The target was the ERV/ALR sulfhydryl oxidase domain of 088R, a putative FAD-linked sulfhydryl oxidase from Frog virus 3. Its site was a largely helical surface of aromatic, aliphatic and charged side chains, which a 92-residue minibinder met with three helices and their adjoining loops. All structures and binding effects reported here were predicted, and none was measured.

Target sequence: GPFGPSGFGPSMWFTMHSGAAERAIRGGYLTENEKAAWESWLRNLWVCIPCESCRRHYMGIVNAVDFGSVNTGDKVFRLTVDIHNMVNARLNKPHVTLQKAICIY

Starting binder sequence: NEDDEGLSISERLRKRLTPESRRRFLRAFKRLLKKVKDFRDELEENGIDEDERNEDGILLPELHSSIVLLIEFLEFFMELLDITQEDLEAVN

Co-folded model of the target and the binder:
């Protein structure tokens, strides 16, 4: 479907990481509304994951996140990288260090 | 880059993010927003059966609810990241 592997999954990841990078360079602390927005985005990203067992794995990851502590753009960027790496580990894709992620996006 | 040691994530990103990288982001953002809105419109037009699942096994009501929320947060991010309609029109 439009959200499956043949859909826009890679575009969703790129947009999320690049958006987090754009937020990070602005600095400052996230407002309560921003924290809620990032949390809601990440909790609803599962619709872009076509494999049912992969969706369950993703939801397990997100349910373990302490979103209350994610109060800066730097933390948001790191969180998006960490989540992506955990998803990729299930897919036997290489781990991407934070330093390398910064160079990509 | 060895000069980046001790720098925060944002400091490292400011050294690397360029007008070109922002254009790539805006292009990706525009395409994603259009795709998600088009998909929402398609779901609503075709009807949302309470028990129906898509080809990926996702219940249509759950898919629709998440898509609506995603659109709302993408539009909020336009305000958050100072993305104007003009910015989106300037990229393909």
């Amino acid at each position: 479907g439009p959200f499956g592997p043949s859909g826009f999954g890679p575009s969703m990841w790129f947009t999320m990481h690049s958006g987090a990078a754009e937020r990070a360079i602005r600095g400052g602390y996230l407002t309560e509304n921003e924290k809620a927005a990032w949390e809601s985005w990440l909790r609803n990203l599962w619709v872009c994951i076509p494999c049912e067992s992969c969706r369950r794995h993703y939801m397990g990851i997100v349910n373990a996140v302490d979103f209350g502590s994610v109060n800066t753009g730097d933390k948001v960027f790191r969180l998006t990288v960490d989540i992506h790496n955990m998803v990729n580990a299930r897919l036997n894709k290489p781990h991407v260090t934070l330093q390398k992620a910064i160079c990509i996006y | 880059n060895e000069d980046d040691e001790g720098l925060s994530i944002s400091e490292r990103l400011r050294k690397r993010l360029t007008p070109e990288s922002r254009r790539r982001f805006l292009r990706a953002f525009k395409r994603l927003l259009k795709k998600v809105k088009d998909f929402r419109d398609e779901l609503e037009e075709n009807g949302i059966d309470e028990d129906e699942r898509n080809e990926d096994g996702i219940l249509l009501p759950e898919l629709h609810s998440s898509i609506v929320l995603l659109i709302e947060f993408l539009e909020f991010f336009m305000e958050l990241l100072d993305i104007t309609q003009e910015d989106l029109e300037a990229v393909n």

Each variant was compared with the parent sequence, meaning the best design up to that point. Substitutions always refer to the binder.

The first variant was R16→K/F73→E/L81→E. R16 had rested on target I102 and C103, F73 on target A37, and L81 on target E22, R23 and R26. When these substitutions were applied, predicted binding stayed roughly flat, and the parent was kept. K16 hydrogen-bonded to the backbone of target Y105, and E73 to target S40 and N44. E81 formed a salt bridge with target R26 but lay near the like-charged E34. The new polar bonds may simply have offset the lost packing.

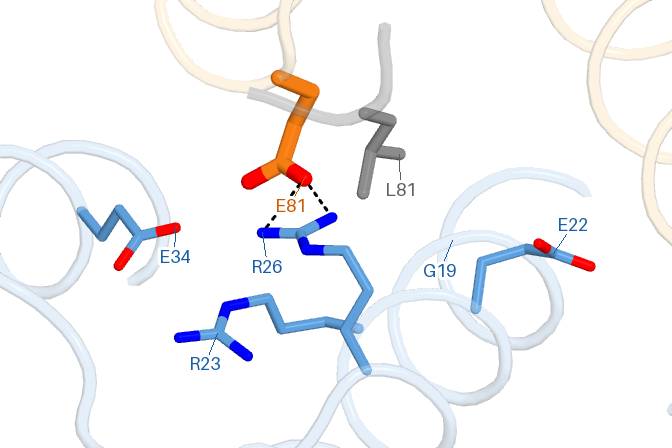
L81→E beside target E22, R23, R26 and E34, with the old side chain in gray, the new one in orange and target residues in blue. In every panel, a dashed line is a polar contact in that particular model; some don't hold up in repeat predictions, and the text doesn't count them.

In R12→Y/R14→M/I67→L, the original residues had touched target I102, I25 and F3, respectively, with R14 also bonding to the I25 backbone. Once these were introduced, the modelled interaction weakened greatly. Y12 reached target I102 and C103, M14 kept its packing but lost the hydrogen bond, and L67 only grazed target F8. Binder I9 and S10 also lost bonds to target D74, suggesting a loosened first helix.

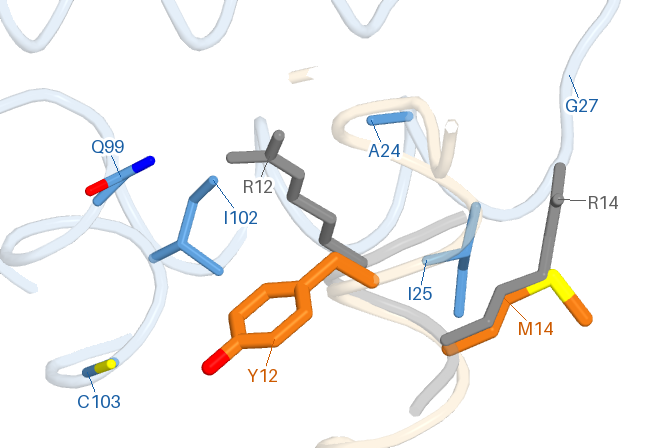
R12→Y/R14→M with target I25, I102 and C103.

L17→I/K35→L/G57→Q altered a leucine lying against target A21 and I25, a lysine against target F8, and a glycine at the fringe of target R55. This variant was predicted to bind about as well as before and was not retained. I17 and L35 kept the same partners, while Q57 merely brushed target R56, so the nonpolar contacts were probably close to equivalent.

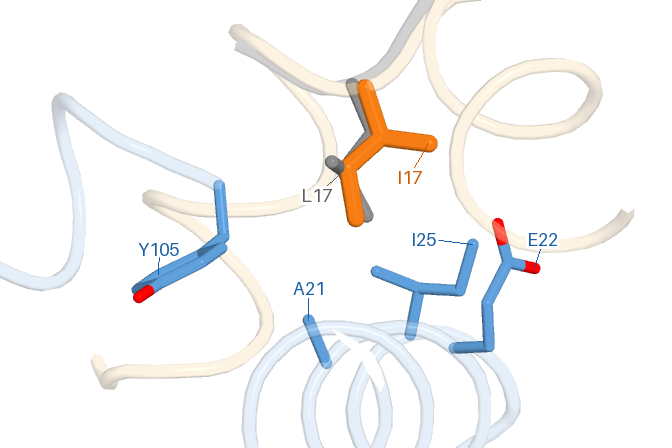
L17→I beside target A21 and I25.

Before L32→I/F39→R/E55→L, binder L32 had contacted target F8, M12 and T15, F39 had covered target P2 and F3, and E55 had bonded to the backbone of target G1. With these applied, predicted binding went down sharply. I32 touched target S11 and M12, R39 kept only target P2, and L55 had no lasting partner. Both the altered branching at 32 and the charge at 39 may have suited this nonpolar patch poorly.

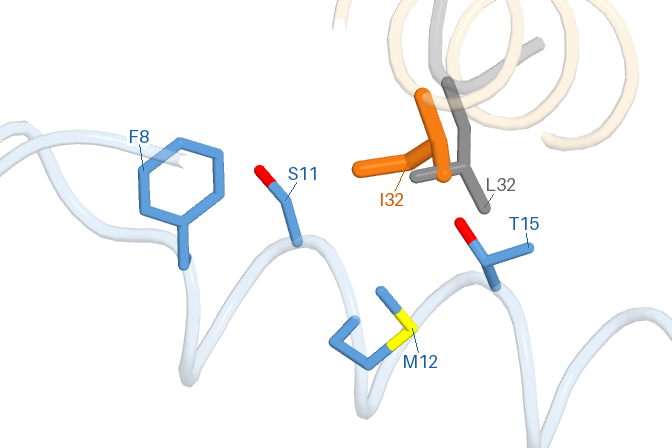
L32→I among target F8, S11, M12 and T15.

R22→L/K35→W/F39→A/L63→D replaced the arginine paired with target E22, along with residues touching target F8, P2 and F3, and V47. The computed interaction weakened severely, and the binder could not be placed reliably. No new contacts could be read, although the loss of a salt bridge and of hydrophobic bulk offered a plausible cause.

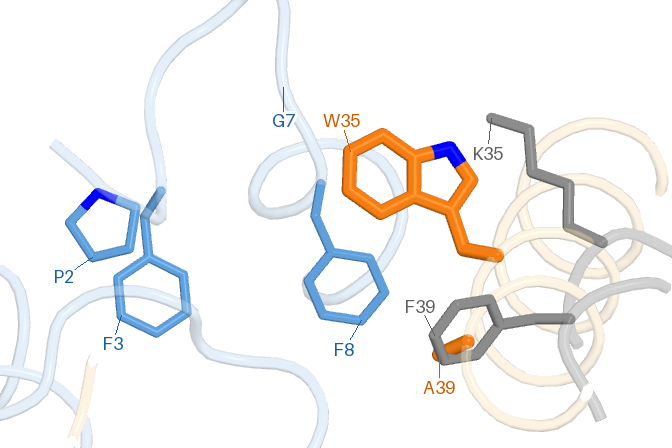
K35→W/F39→A with target P2, F3 and F8.

R12→S/R14→Y/D82→Y changed the arginines facing target I102 and I25 and an aspartate just within reach of target R26. The binder ended up with far worse predicted binding. S12 still met I102 and Y82 leaned on R26, but Y14 scarcely reached I25 and lacked the backbone bond. This second loss suggested that one or both arginines mattered.

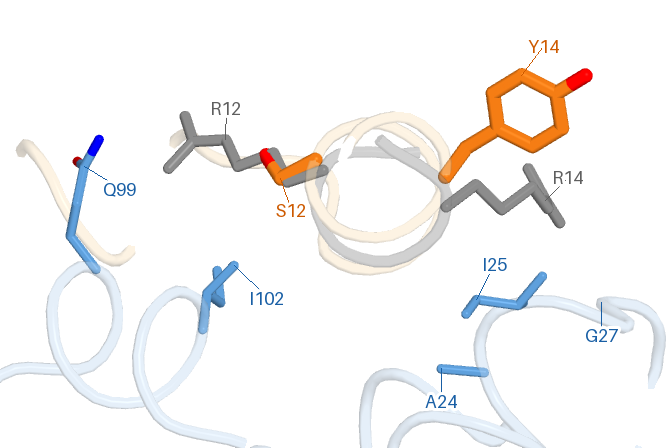
R12→S/R14→Y with target A24, I25, Q99 and I102.

In S10→Y/L81→Y/D82→Y, tyrosines replaced a serine hydrogen-bonded to target D74 and two residues adjoining target R26. When they were applied, predicted binding went down. Y10 spread over target A24, I25, G27 and D74, Y81 bonded to target E34 and W38, and Y82 remained marginal. Binder positions 9 and 10 both lost their bonds to D74, perhaps because the large ring displaced the first helix.

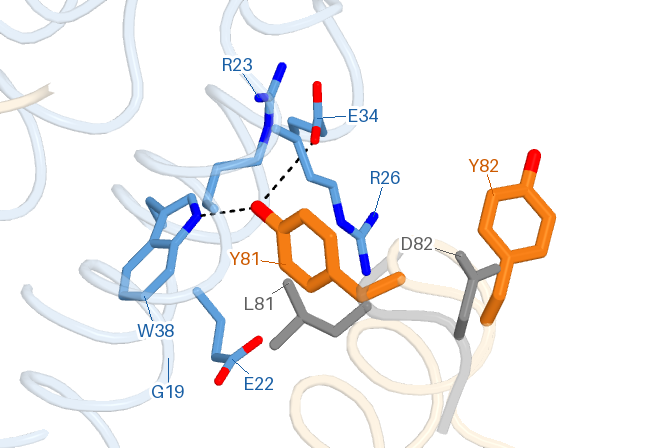
L81→Y/D82→Y with target R23, R26, E34 and W38.

R24→F/A28→S/F73→Q involved two residues at target F14, which R24 only skimmed, and the phenylalanine on target A37. Once it was introduced, the predicted interaction weakened greatly, leaving no dependable binding geometry. Contacts could not explain the result, and position 73 had already accepted a polar residue in the first variant.

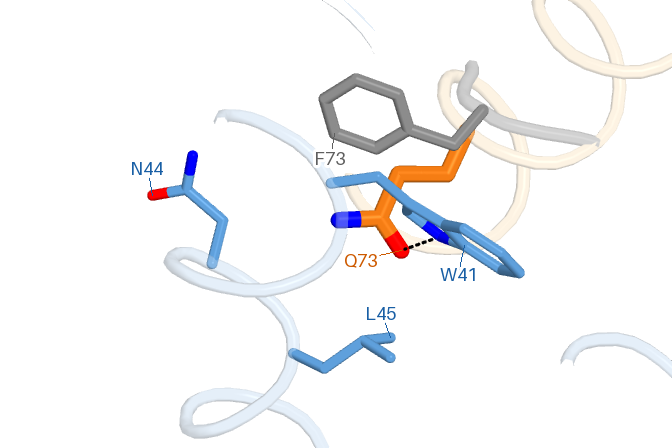
F73→Q near target W41, N44 and L45, with the old binder laid onto the new pose.

I9→K/R24→Y/F29→T/E62→K replaced an isoleucine nestled among target D74, F77, L98 and I102, together with residues facing target F14, T15 and W46. This binder was expected to bind far worse, and its placement was uncertain. Lysine may have been costly in the mostly hydrophobic surroundings of I9, though its effect was not isolated.

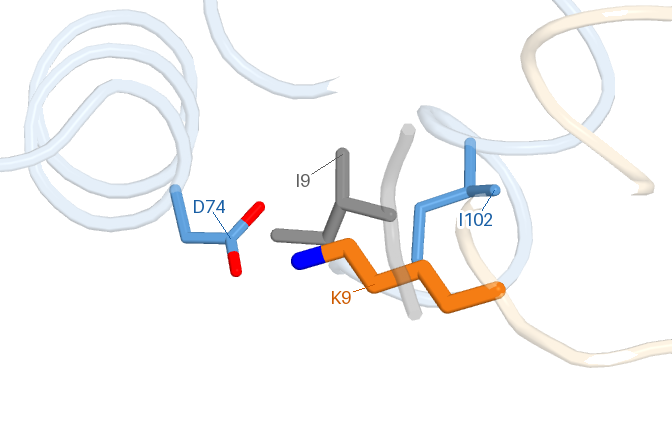
I9→K near target D74 and I102, with the old binder superimposed on the new pose.

I9→N/S10→Y/R16→I/I67→W changed both residues bonded to target D74, the arginine on target I102 and C103, and the isoleucine on target F3. With these applied, computed binding fell steeply, again without a trustworthy structure. A polar residue at 9 and a bulky one at 10 could both have unseated the first helix.

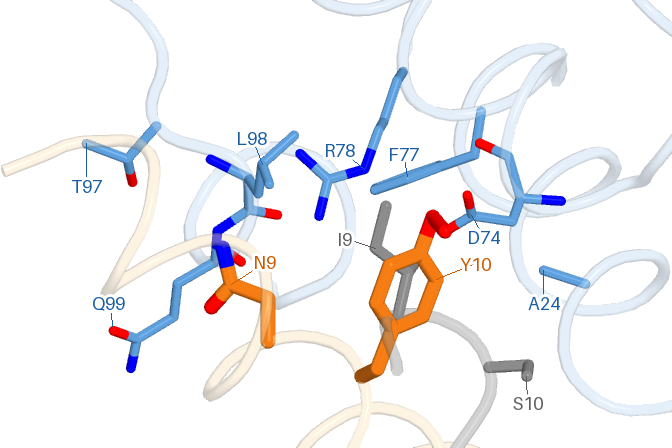
I9→N/S10→Y near target A24, D74, F77 and L98, with the old binder overlaid on the new pose.

Before S21→K/D56→N/D82→E, binder S21 had no consistent partner, D56 touched target P50 and bonded to target G1 and R55, and D82 hardly met target R26. Once these were introduced, the predicted interaction strengthened greatly, and the variant became the parent sequence. K21 bonded to the backbone of target C103 and lay against Y105. N56 kept P50 and R55 but lost G1, and E82 stayed peripheral. Lysine's reach to the target's C-terminal end was a likely contributor, as was a new bond from binder R24 to the backbone of target I104.

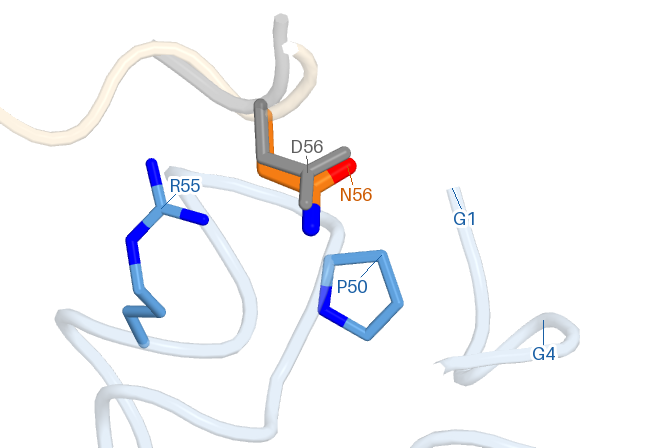
D56→N with target G1, P50 and R55.

On this new parent, S8→T/L17→R/L69→K altered a serine at the edge of target D74 and leucines on target I25 and N44. The binder ended up with much the same predicted affinity, so the parent stood. All three positions kept their partners, and R17 added a salt bridge to target E22. That bridge may have gained little over leaving both charges in water.

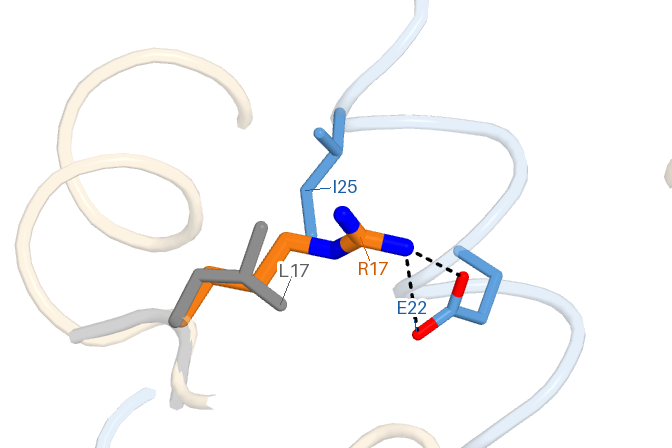
L17→R beside target E22 and I25.

In I9→T/R12→L/F25→H/L80→R, the old I9 had contacted target D74, F77, R78, L98 and I102, and R12 had bonded to target Q99. F25 had covered target S18, G19 and E22, and L80 had touched target E34. When these were applied, modelled binding went down. T9 lost R78 and L98, and L12 lost the Q99 bond, while R80 stayed on E34. H25 bonded to target E22 and Y105, apparently too little to repay the reduced packing.

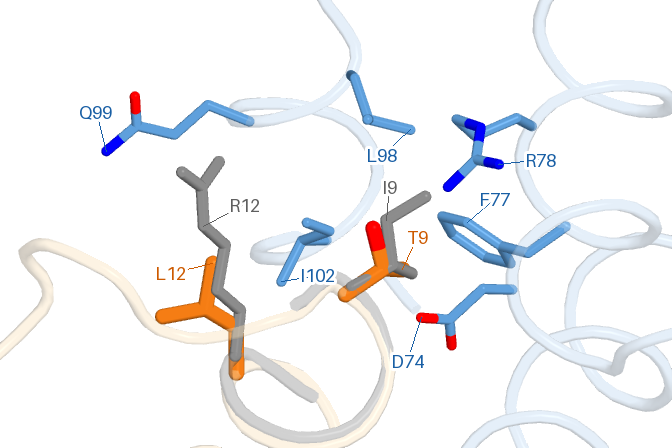
I9→T/R12→L with target F77, R78, L98, Q99 and I102.

S8→T/F39→I/L80→V exchanged the serine bordering target D74 and residues that, in this parent, lay on target F8 and E34. Once it was introduced, the predicted interaction strengthened, and all three substitutions were carried forward. Their partners were unchanged, so direct contacts did not explain the gain. New hydrogen bonds from binder S10 to target A24 and from binder A28 to target T15 hinted at a small resettling.

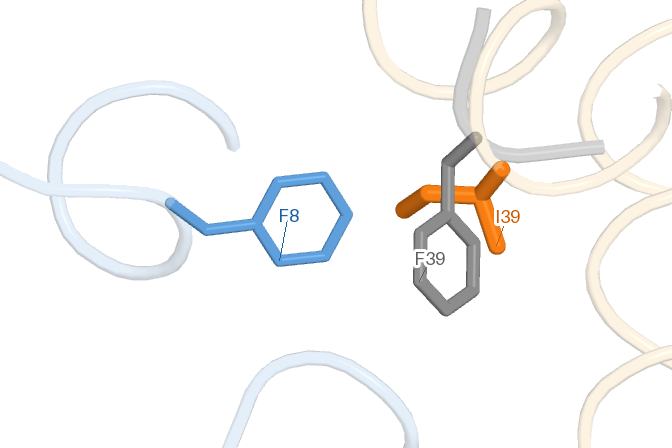
F39→I beside target F8.

Before R12→K/A28→S/V36→F/L69→K, R12 had met target Q99 and I102, A28 target F14 and T15, V36 target F8, and L69 target N44. The binder ended up binding slightly better in the prediction, and the set was retained. F36 extended from F8 to target W41 and C48, and the S28 hydroxyl bonded to T15. K12 kept only I102, and K69 remained on N44. Fuller aromatic packing plausibly helped, but no substitution was tested alone, and A28→S had also appeared in a much poorer variant.

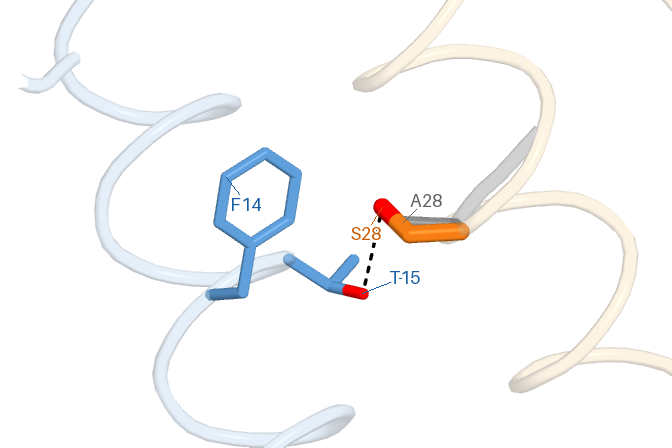
A28→S beside target F14 and T15.

This last variant was the best overall and was predicted to bind far better than the start, with a confidently modelled interface. It carried S8→T/R12→K/S21→K/A28→S/V36→F/F39→I/D56→N/L69→K/L80→V/D82→E.

Final binder sequence: NEDDEGLTISEKLRKRLTPEKRRRFLRSFKRLLKKFKDIRDELEENGIDEDERNENGILLPELHSSIVKLIEFLEFFMEVLEITQEDLEAVN

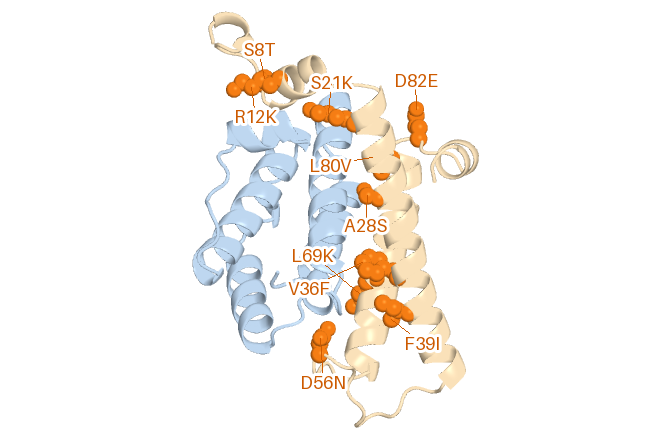
The final complex, with the target in pale blue, the binder in pale orange and side chains that differ from the start as orange spheres.

In the binder's first helix, the predictions favored hydrophobic I9 and L13 against target F77 and I102, a small serine at 10, a basic residue at 12, and arginine at 14 bonding to the backbone of target I25. In the second, they favored lysine at 21 reaching target C103 and Y105, R22 paired with target E22, and nonpolar residues at 32, 36 and 39 around target F8, M12 and W41. The third helix covered target W38 and W41 with leucines and phenylalanines, while binder positions 17 and 69 accepted either aliphatic or basic side chains. The changes to avoid, each inferred from combined substitutions, were a polar residue at 9, tyrosine at 10, an aromatic ring at 24, arginine or alanine at 39, and loss of positive charge at 12 and 14.